Student: The target is the ATP synthase epsilon chain from Chloroflexota: MPVQFEIVTQERLVYSEKVDMVVVDGLDGRLGILPNHSQLLTGLKVSELLVRRGKIEEVFAVSGGVLDVRPDRILVLADTAEHSDEIDLKRADEARKRAEKFLETQWRAAASTAESQLDMMSALRRANVRLRVGRQRRGTLGAMTFEETS

The starting nanobody, numbered sequentially along its chain, is: QVQLVESGGGLVQAGGSLRLSCAASGFTSLILSRGWYRQAPGKEREFVAAILVSEPVTYYADSVKGRFTISRDNAKNTVYLQMNSLKPEDTAVYYCAVPARVSYSSRETKFYWGQGTQVTVSS

Backbone model:
């Protein structure tokens, strides 16, 4: 039996379907959530989120947020969420380059601060996730390791 | 206390190789990146290479690109600089550097420096 799954941001309902499985990175590791999963509430890392619905696999880039799991529904409340088809690969690559250039400039000038490094490392991670997700139309998504909890 | 200890310097003929190591200890704040600087006699200290801890990103000074390779062993809290095709112009004291907060509540970051290791490249 499929389970209702929704991805929501402050701006919109990104996804709402009955699904067979959701795979996502929680704070303590990558999770595979199946229907009738016991209650679970966890924060999310910036990561790829995989949805399986029959023979269809869909991938999202999600940043920040919370995963709320119940036996009859799965909810992701995310700061940002983008389907692979929505990702502007040029903008994501430009964001990666800007973050890398900023970090390089800080090193060349011996001018780094801990806060600026944290901010730019976060931006770099988000850009890398968006690039991987936007390009996954050529890759394989089915060979993932995940923990099943019911 | 914070301590950075460089090793691996020495005398080598032009075209030779050396591998520098820098072991870090006593850091209580998060270390996001590590790097190397060098200072030749009578010159300002200059950037050589840096590496990020969690992303596979490295940076190099133009003068060493293609000849030097920075790497890390996070389990040993150690950064390495492999120096190949050494030139007399590479002669300098090489310093390990780590940016870290001055204190828990401070927004100020300082580079912590090692004592340096001498590299001398003869003609």
């Amino acid at each position: 039996m499929p389970v209702q799954f929704e991805i929501v941001t402050q701006e919109r309902l990104v996804y709402s379907e009955k699904v067979d499985m959701v795979v996502v990175d929680g704070l303590d590791g990558r999770l595979g959530i199946l229907p009738n999963h016991s209650q679970l509430l966890t924060g999310l890392k910036v990561s790829e989120l995989l949805v399986r619905r029959g023979k269809i696999e869909e991938v999202f880039a999600v940043s920040g947020g919370v995963l709320d799991v119940r036996p009859d529904r799965i909810l992701v409340l995310a700061d940002t969420a983008e389907h692979s088809d929505e990702i502007d690969l040029k903008r994501a690559d430009e964001a990666r380059k800007r973050a890398e250039k900023f970090l390089e400039t800080q090193w060349r000038a011996a001018a780094s601060t801990a806060e600026s490094q944290l901010d730019m490392m976060s931006a770099l991670r988000r850009a890398n996730v968006r690039l991987r997700v936007g390009r996954q139309r050529r890759g394989t998504l089915g060979a993932m390791t995940f923990e099943e909890t019911s | 206390q914070v301590q950075l200890v460089e090793s691996g310097g020495g005398l080598v003929q032009a075209g030779g190789s050396l591998r520098l190591s820098c072991a870090a200890s006593g850091f209580t704040s998060l270390i996001l990146s590590r790097g190397w600087y060098r200072q030749a006699p009578g010159k300002e200290r200059e950037f050589v290479a840096a590496i990020l801890v969690s992303e596979p990103v490295t940076y190099y000074a133009d003068s060493v690109k293609g000849r030097f390779t920075i790497s890390r062993d996070n389990a040993k809290n150690t950064v390495y600089l492999q120096m190949n095709s050494l030139k007399p112009e590479d002669t300098a004291v090489y310093y390990c550097a780590v940016p870290a907060r001055v204190s828990y509540s401070s927004r100020e970051t300082k580079f912590y420096w090692g004592q340096g290791t001498q590299v001398t490249v003869s003609s």

Tutor: Every structure and binding outcome here is a computational prediction, not a measurement.

Student: How would you classify the effect of L32F on affinity: enhancing, neutral or detrimental?

Tutor: Enhancing, as predicted. In the binder's CDR1, L32 has no lasting contact, whereas F32 rests against target Q117, L118 and M121. The larger ring probably reaches a greasy helix surface that leucine misses. This becomes the working design.

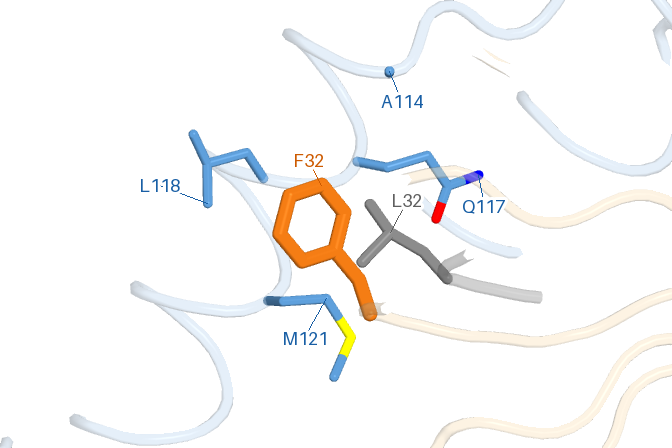
L32F is shown near target Q117, L118 and M121, with the old side chain gray, the new one orange and target residues blue. Only one of the repeated predictions is pictured each time, with dashes for its possible hydrogen bonds; the text goes by what most predictions agree on, which may be fewer bonds.

Student: Would P99N hurt how this binder sticks?

Tutor: Yes, it's predicted to hurt, so proline stays. In CDR3, P99 lies against target W107 and A114. Asparagine trades that for a hydrogen bond to target Q117, and binder D62 loses its salt bridge to target R108. Here the new bond apparently fails to cover the losses.

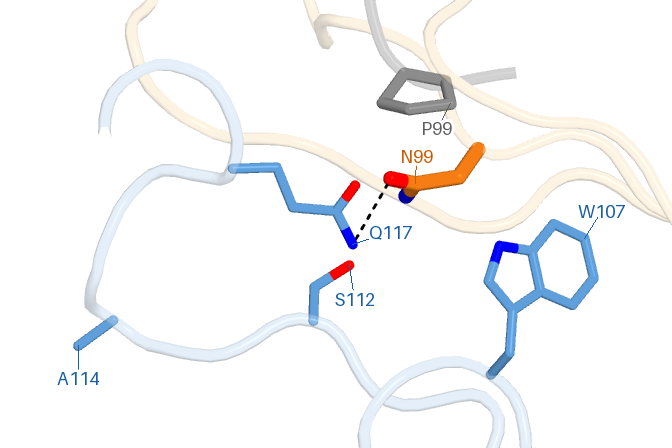
P99N is shown with target W107, A114 and Q117.

Student: Summarise the binding consequence of P99I+A100Y+F111T.

Tutor: Greatly reduced predicted binding, so none is kept. In CDR3, P99 and F111 both contact target W107 and A114, while binder A100 only grazes A114. The variant cannot be placed reliably on the target, so there are no new contacts to explain the loss.

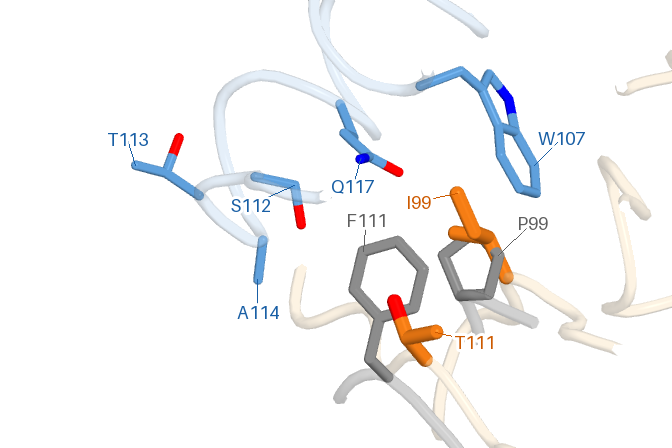
P99I and F111T are shown with target W107, S112, T113 and A114.

Student: Real talk, is F32M+V57H+R107Q bad news for binding?

Tutor: Yes, modelled binding suffers, and the working design stands. M32 still lies along the target helix, and H57 in CDR2 hydrogen-bonds to target E100, while CDR3 position 107 loses its faint touch on target L118. Binder Y37 and Y59 lose hydrogen bonds to the target backbone, which may outweigh the gains.

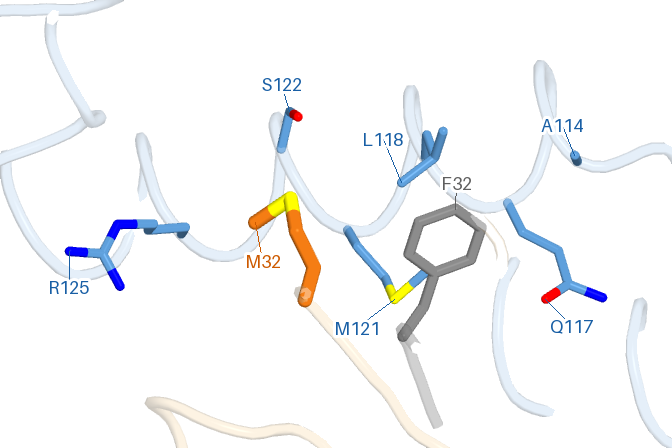
F32M is shown with target L118, M121, S122 and R125.

Student: Is V57A+Y59F enhancing, neutral or detrimental?

Tutor: Enhancing, by prediction, and both join the working design. In CDR2, the smaller A57 still meets target E100. F59 gives up tyrosine's hydrogen bond to the E100 backbone but keeps the ring against target E100, L103, E104 and W107. Binder S33 and Y37 gain hydrogen bonds to target W107 and the A110 backbone, respectively, so the pair may let the interface settle better.

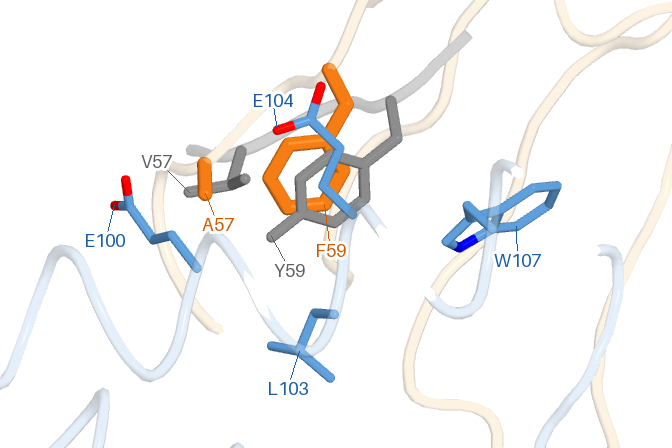
V57A and Y59F are shown with target E100, L103, E104 and W107.

Student: Would K110E+F111L weaken the binder's hold?

Tutor: No, likely no real effect on predicted binding, so neither is adopted. CDR3 position 110 makes no stable contact with either charge. Binder L111 retains target W107 and A110 but lets go of A111 and S112, suggesting that a smaller hydrophobic side chain can do the essential work.

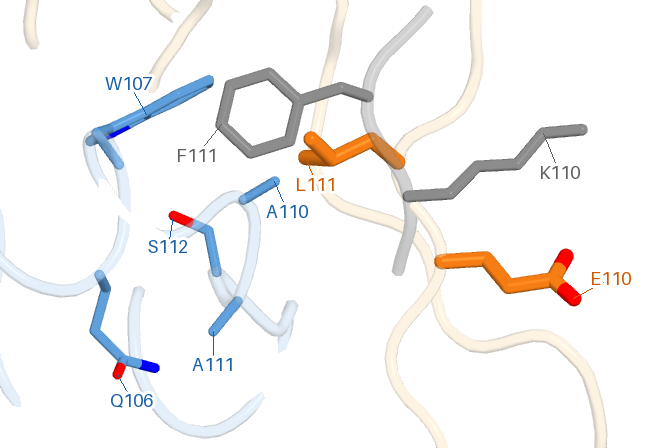
K110E and F111L are shown with target W107, A110, A111 and S112.

Student: Sum up what R34M+E55L does to binding.

Tutor: Reduced binding is expected, and the pair is dropped. CDR1 position 34 only brushes target W107 either way. In CDR2, E55 forms a salt bridge with target R125 and a hydrogen bond with N128. Leucine keeps nonpolar contact there but can make neither bond, a plausible cost.

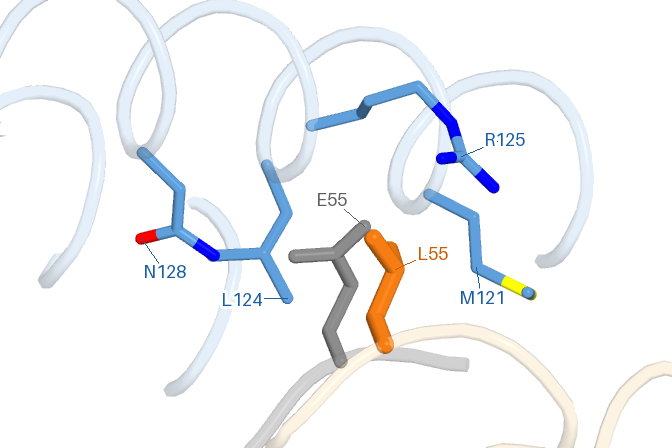
E55L is shown with target M121, L124, R125 and N128.

Student: Is T28I+P99N+T109V bad news?

Tutor: No, good news: predicted binding rises, and all three enter the working design. CDR1 position 28 stays clear of the target. In CDR3, N99 again trades target W107 for a hydrogen bond to Q117. V109 loses threonine's bond to target S112 but nestles against T113, A114 and L118, which suits a nonpolar side chain. P99N alone hurt earlier, so its surroundings may matter, but this step isolates no replacement.

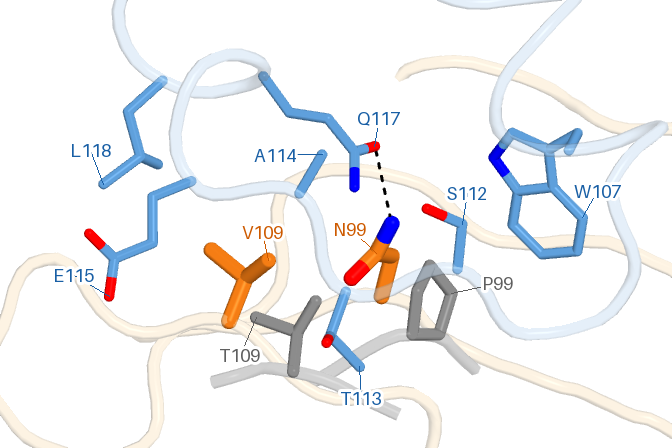
P99N and T109V are shown with target W107, T113, A114, Q117 and L118.

Student: How would you classify R34F?

Tutor: Detrimental in the prediction, so arginine stays. Binder R34 only skims target W107, and F34 has no lasting contact. Binder L52 and A97 also part from target L103 and W107, respectively, hinting at an indirect shift in the binding surface.

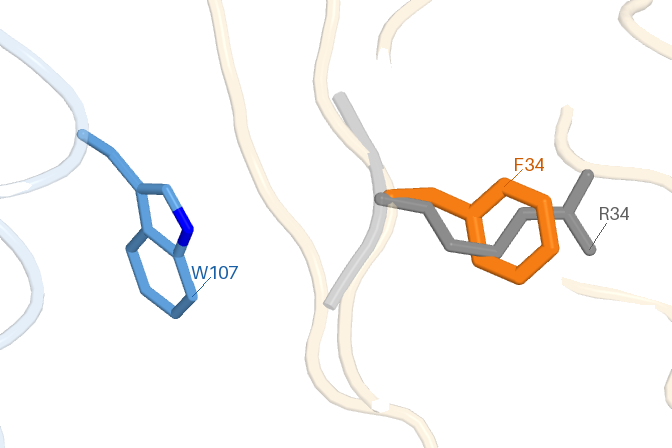
R34F is shown with target W107.

Student: Would E55V+F59Y hurt binding?

Tutor: Yes, it's predicted to hurt badly, and neither is kept. Binder V55 still touches target L124 and R125, but without the salt bridge or the bond to N128. Binder Y59 keeps target E100 while losing L103 and E104. Either CDR2 change could be responsible.

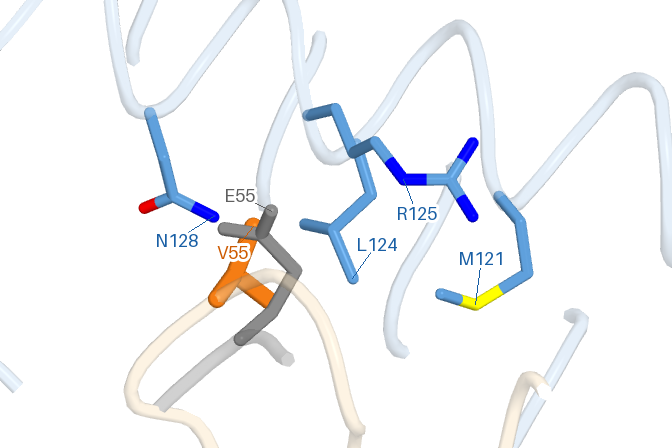
E55V is shown with target L124, R125 and N128.

Student: What is the binding consequence of G35Y?

Tutor: Sharply reduced binding, as computed, so glycine stays. G35 in CDR1 sits just within reach of target W107, and with tyrosine no trustworthy bound arrangement emerges. Having no side chain here probably leaves room for that tryptophan.

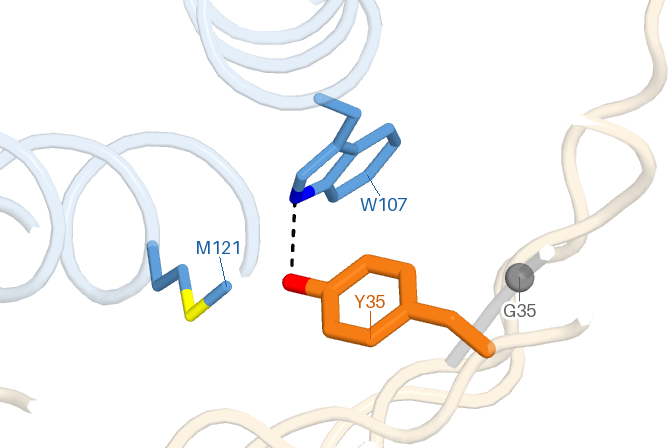
G35Y is shown with target W107 and M121.

Student: Frankly, is G35M+R101L+V109T bad news?

Tutor: Yes, predicted binding suffers greatly, and the working design is unchanged. Binder M35 now presses on target W107, which loses its hydrogen bond to binder S33. In CDR3, L101 loses arginine's contact with target L118, and T109 only grazes the loop that valine lay against. Crowding at position 35 fits again, though the CDR3 losses may contribute.

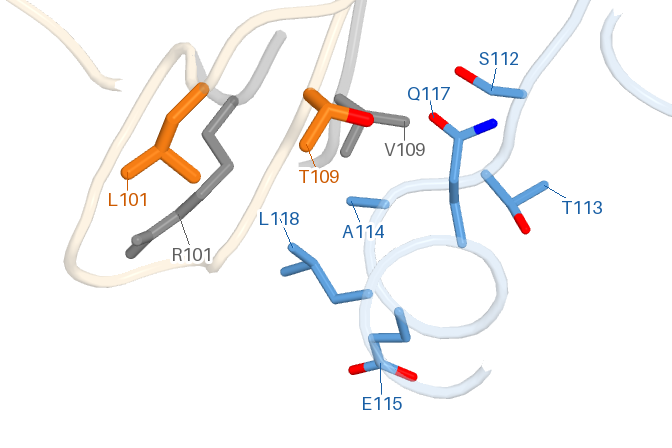
R101L and V109T are shown with target T113, A114 and L118.

Student: Enhancing, neutral or detrimental: A57P+A97G+N99Q?

Tutor: Detrimental, as modelled, so none carries forward. Binder P57 adds target L124, and Q99 hydrogen-bonds to target W107 as well as Q117. However, G97 in CDR3 lacks the methyl group that rested on W107, and binder F32 loses Q117. With changes in both directions, the contacts don't settle the cause.

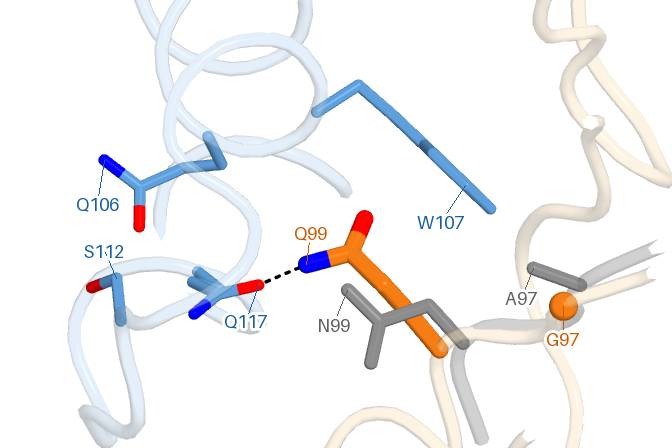
A97G and N99Q are shown with target W107 and Q117.

Student: Would E55D+V109N hurt how it sticks?

Tutor: Yes, a large loss is predicted, and both are discarded. The shorter binder D55 keeps the bond to target N128 but loses the R125 salt bridge and sits near the like charge of target E100. Binder N109 swaps valine's nonpolar contacts for hydrogen bonds to target S112, Q117 and the A114 backbone. Those extra bonds do not rescue the pair.

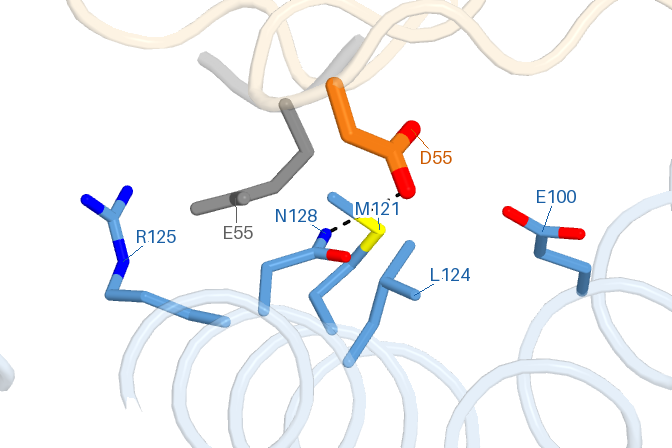
E55D is shown with target E100, L124, R125 and N128.

Student: Summarise the effect of F59Y+R107L.

Tutor: Much weaker predicted binding, so the working design stands. Binder Y59 regains its bond to the target E100 backbone but loses L103. Binder R107 by now lies against target L118 and forms a salt bridge with D119, whereas leucine merely brushes A114 and L118. Losing that charge pair may well contribute.

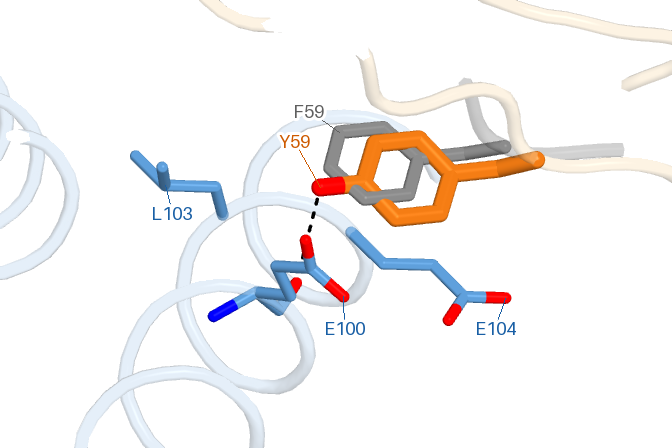
F59Y is shown with target E100, L103 and E104.

Student: Real talk, is P56I+N99D+R107G bad news?

Tutor: Yes, computed binding suffers heavily, and none is kept. CDR2 position 56 makes only glancing contact either way, and binder D99 still bonds to target Q117. Binder G107 gives up target L118 and the D119 salt bridge, while binder F32 loses target M121. The arginine again looks valuable, though it is never replaced alone.

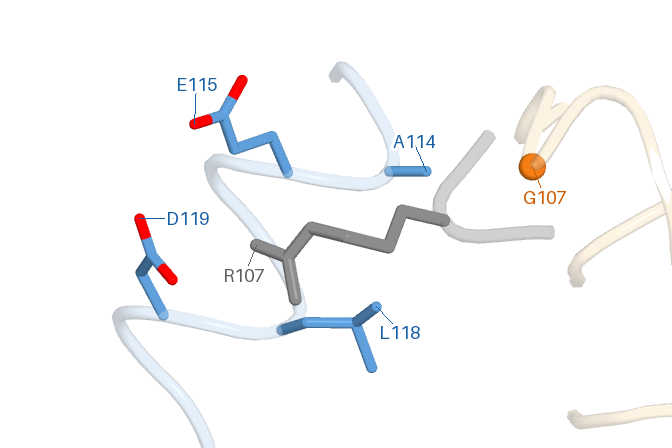
R107G is shown with target A114, L118 and D119.

Student: Which design comes out best overall?

Tutor: The one carrying T28I+L32F+V57A+Y59F+P99N+T109V. It is predicted to bind far better than the start, with moderate confidence in its interface: QVQLVESGGGLVQAGGSLRLSCAASGFISLIFSRGWYRQAPGKEREFVAAILVSEPATFYADSVKGRFTISRDNAKNTVYLQMNSLKPEDTAVYYCAVNARVSYSSREVKFYWGQGTQVTVSS

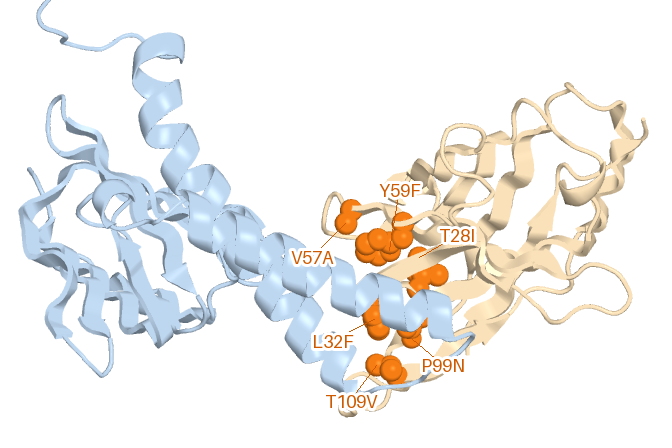
The final complex is shown with the target pale blue, the binder pale orange and side chains that differ from the start as orange spheres.

Student: What does this target want from a binder?

Tutor: The predictions favor a pocket around target W107, lined by binder S33, Y37, F47, A50, A97 and F111, with G35 apparently leaving room. Leucine seems tolerable at binder position 111. They also favor an aromatic F32 against target L118 and M121, the only gain traced to a single replacement.

Combined replacements suggest nonpolar binder F59 and V109, along with charge pairs from binder E55 to target R125 and binder R107 to target D119. The predictions argue against bulk at binder position 35, replacing R34 with a hydrophobic residue, shortening or neutralising E55, and assuming that a new hydrogen bond will repay lost packing.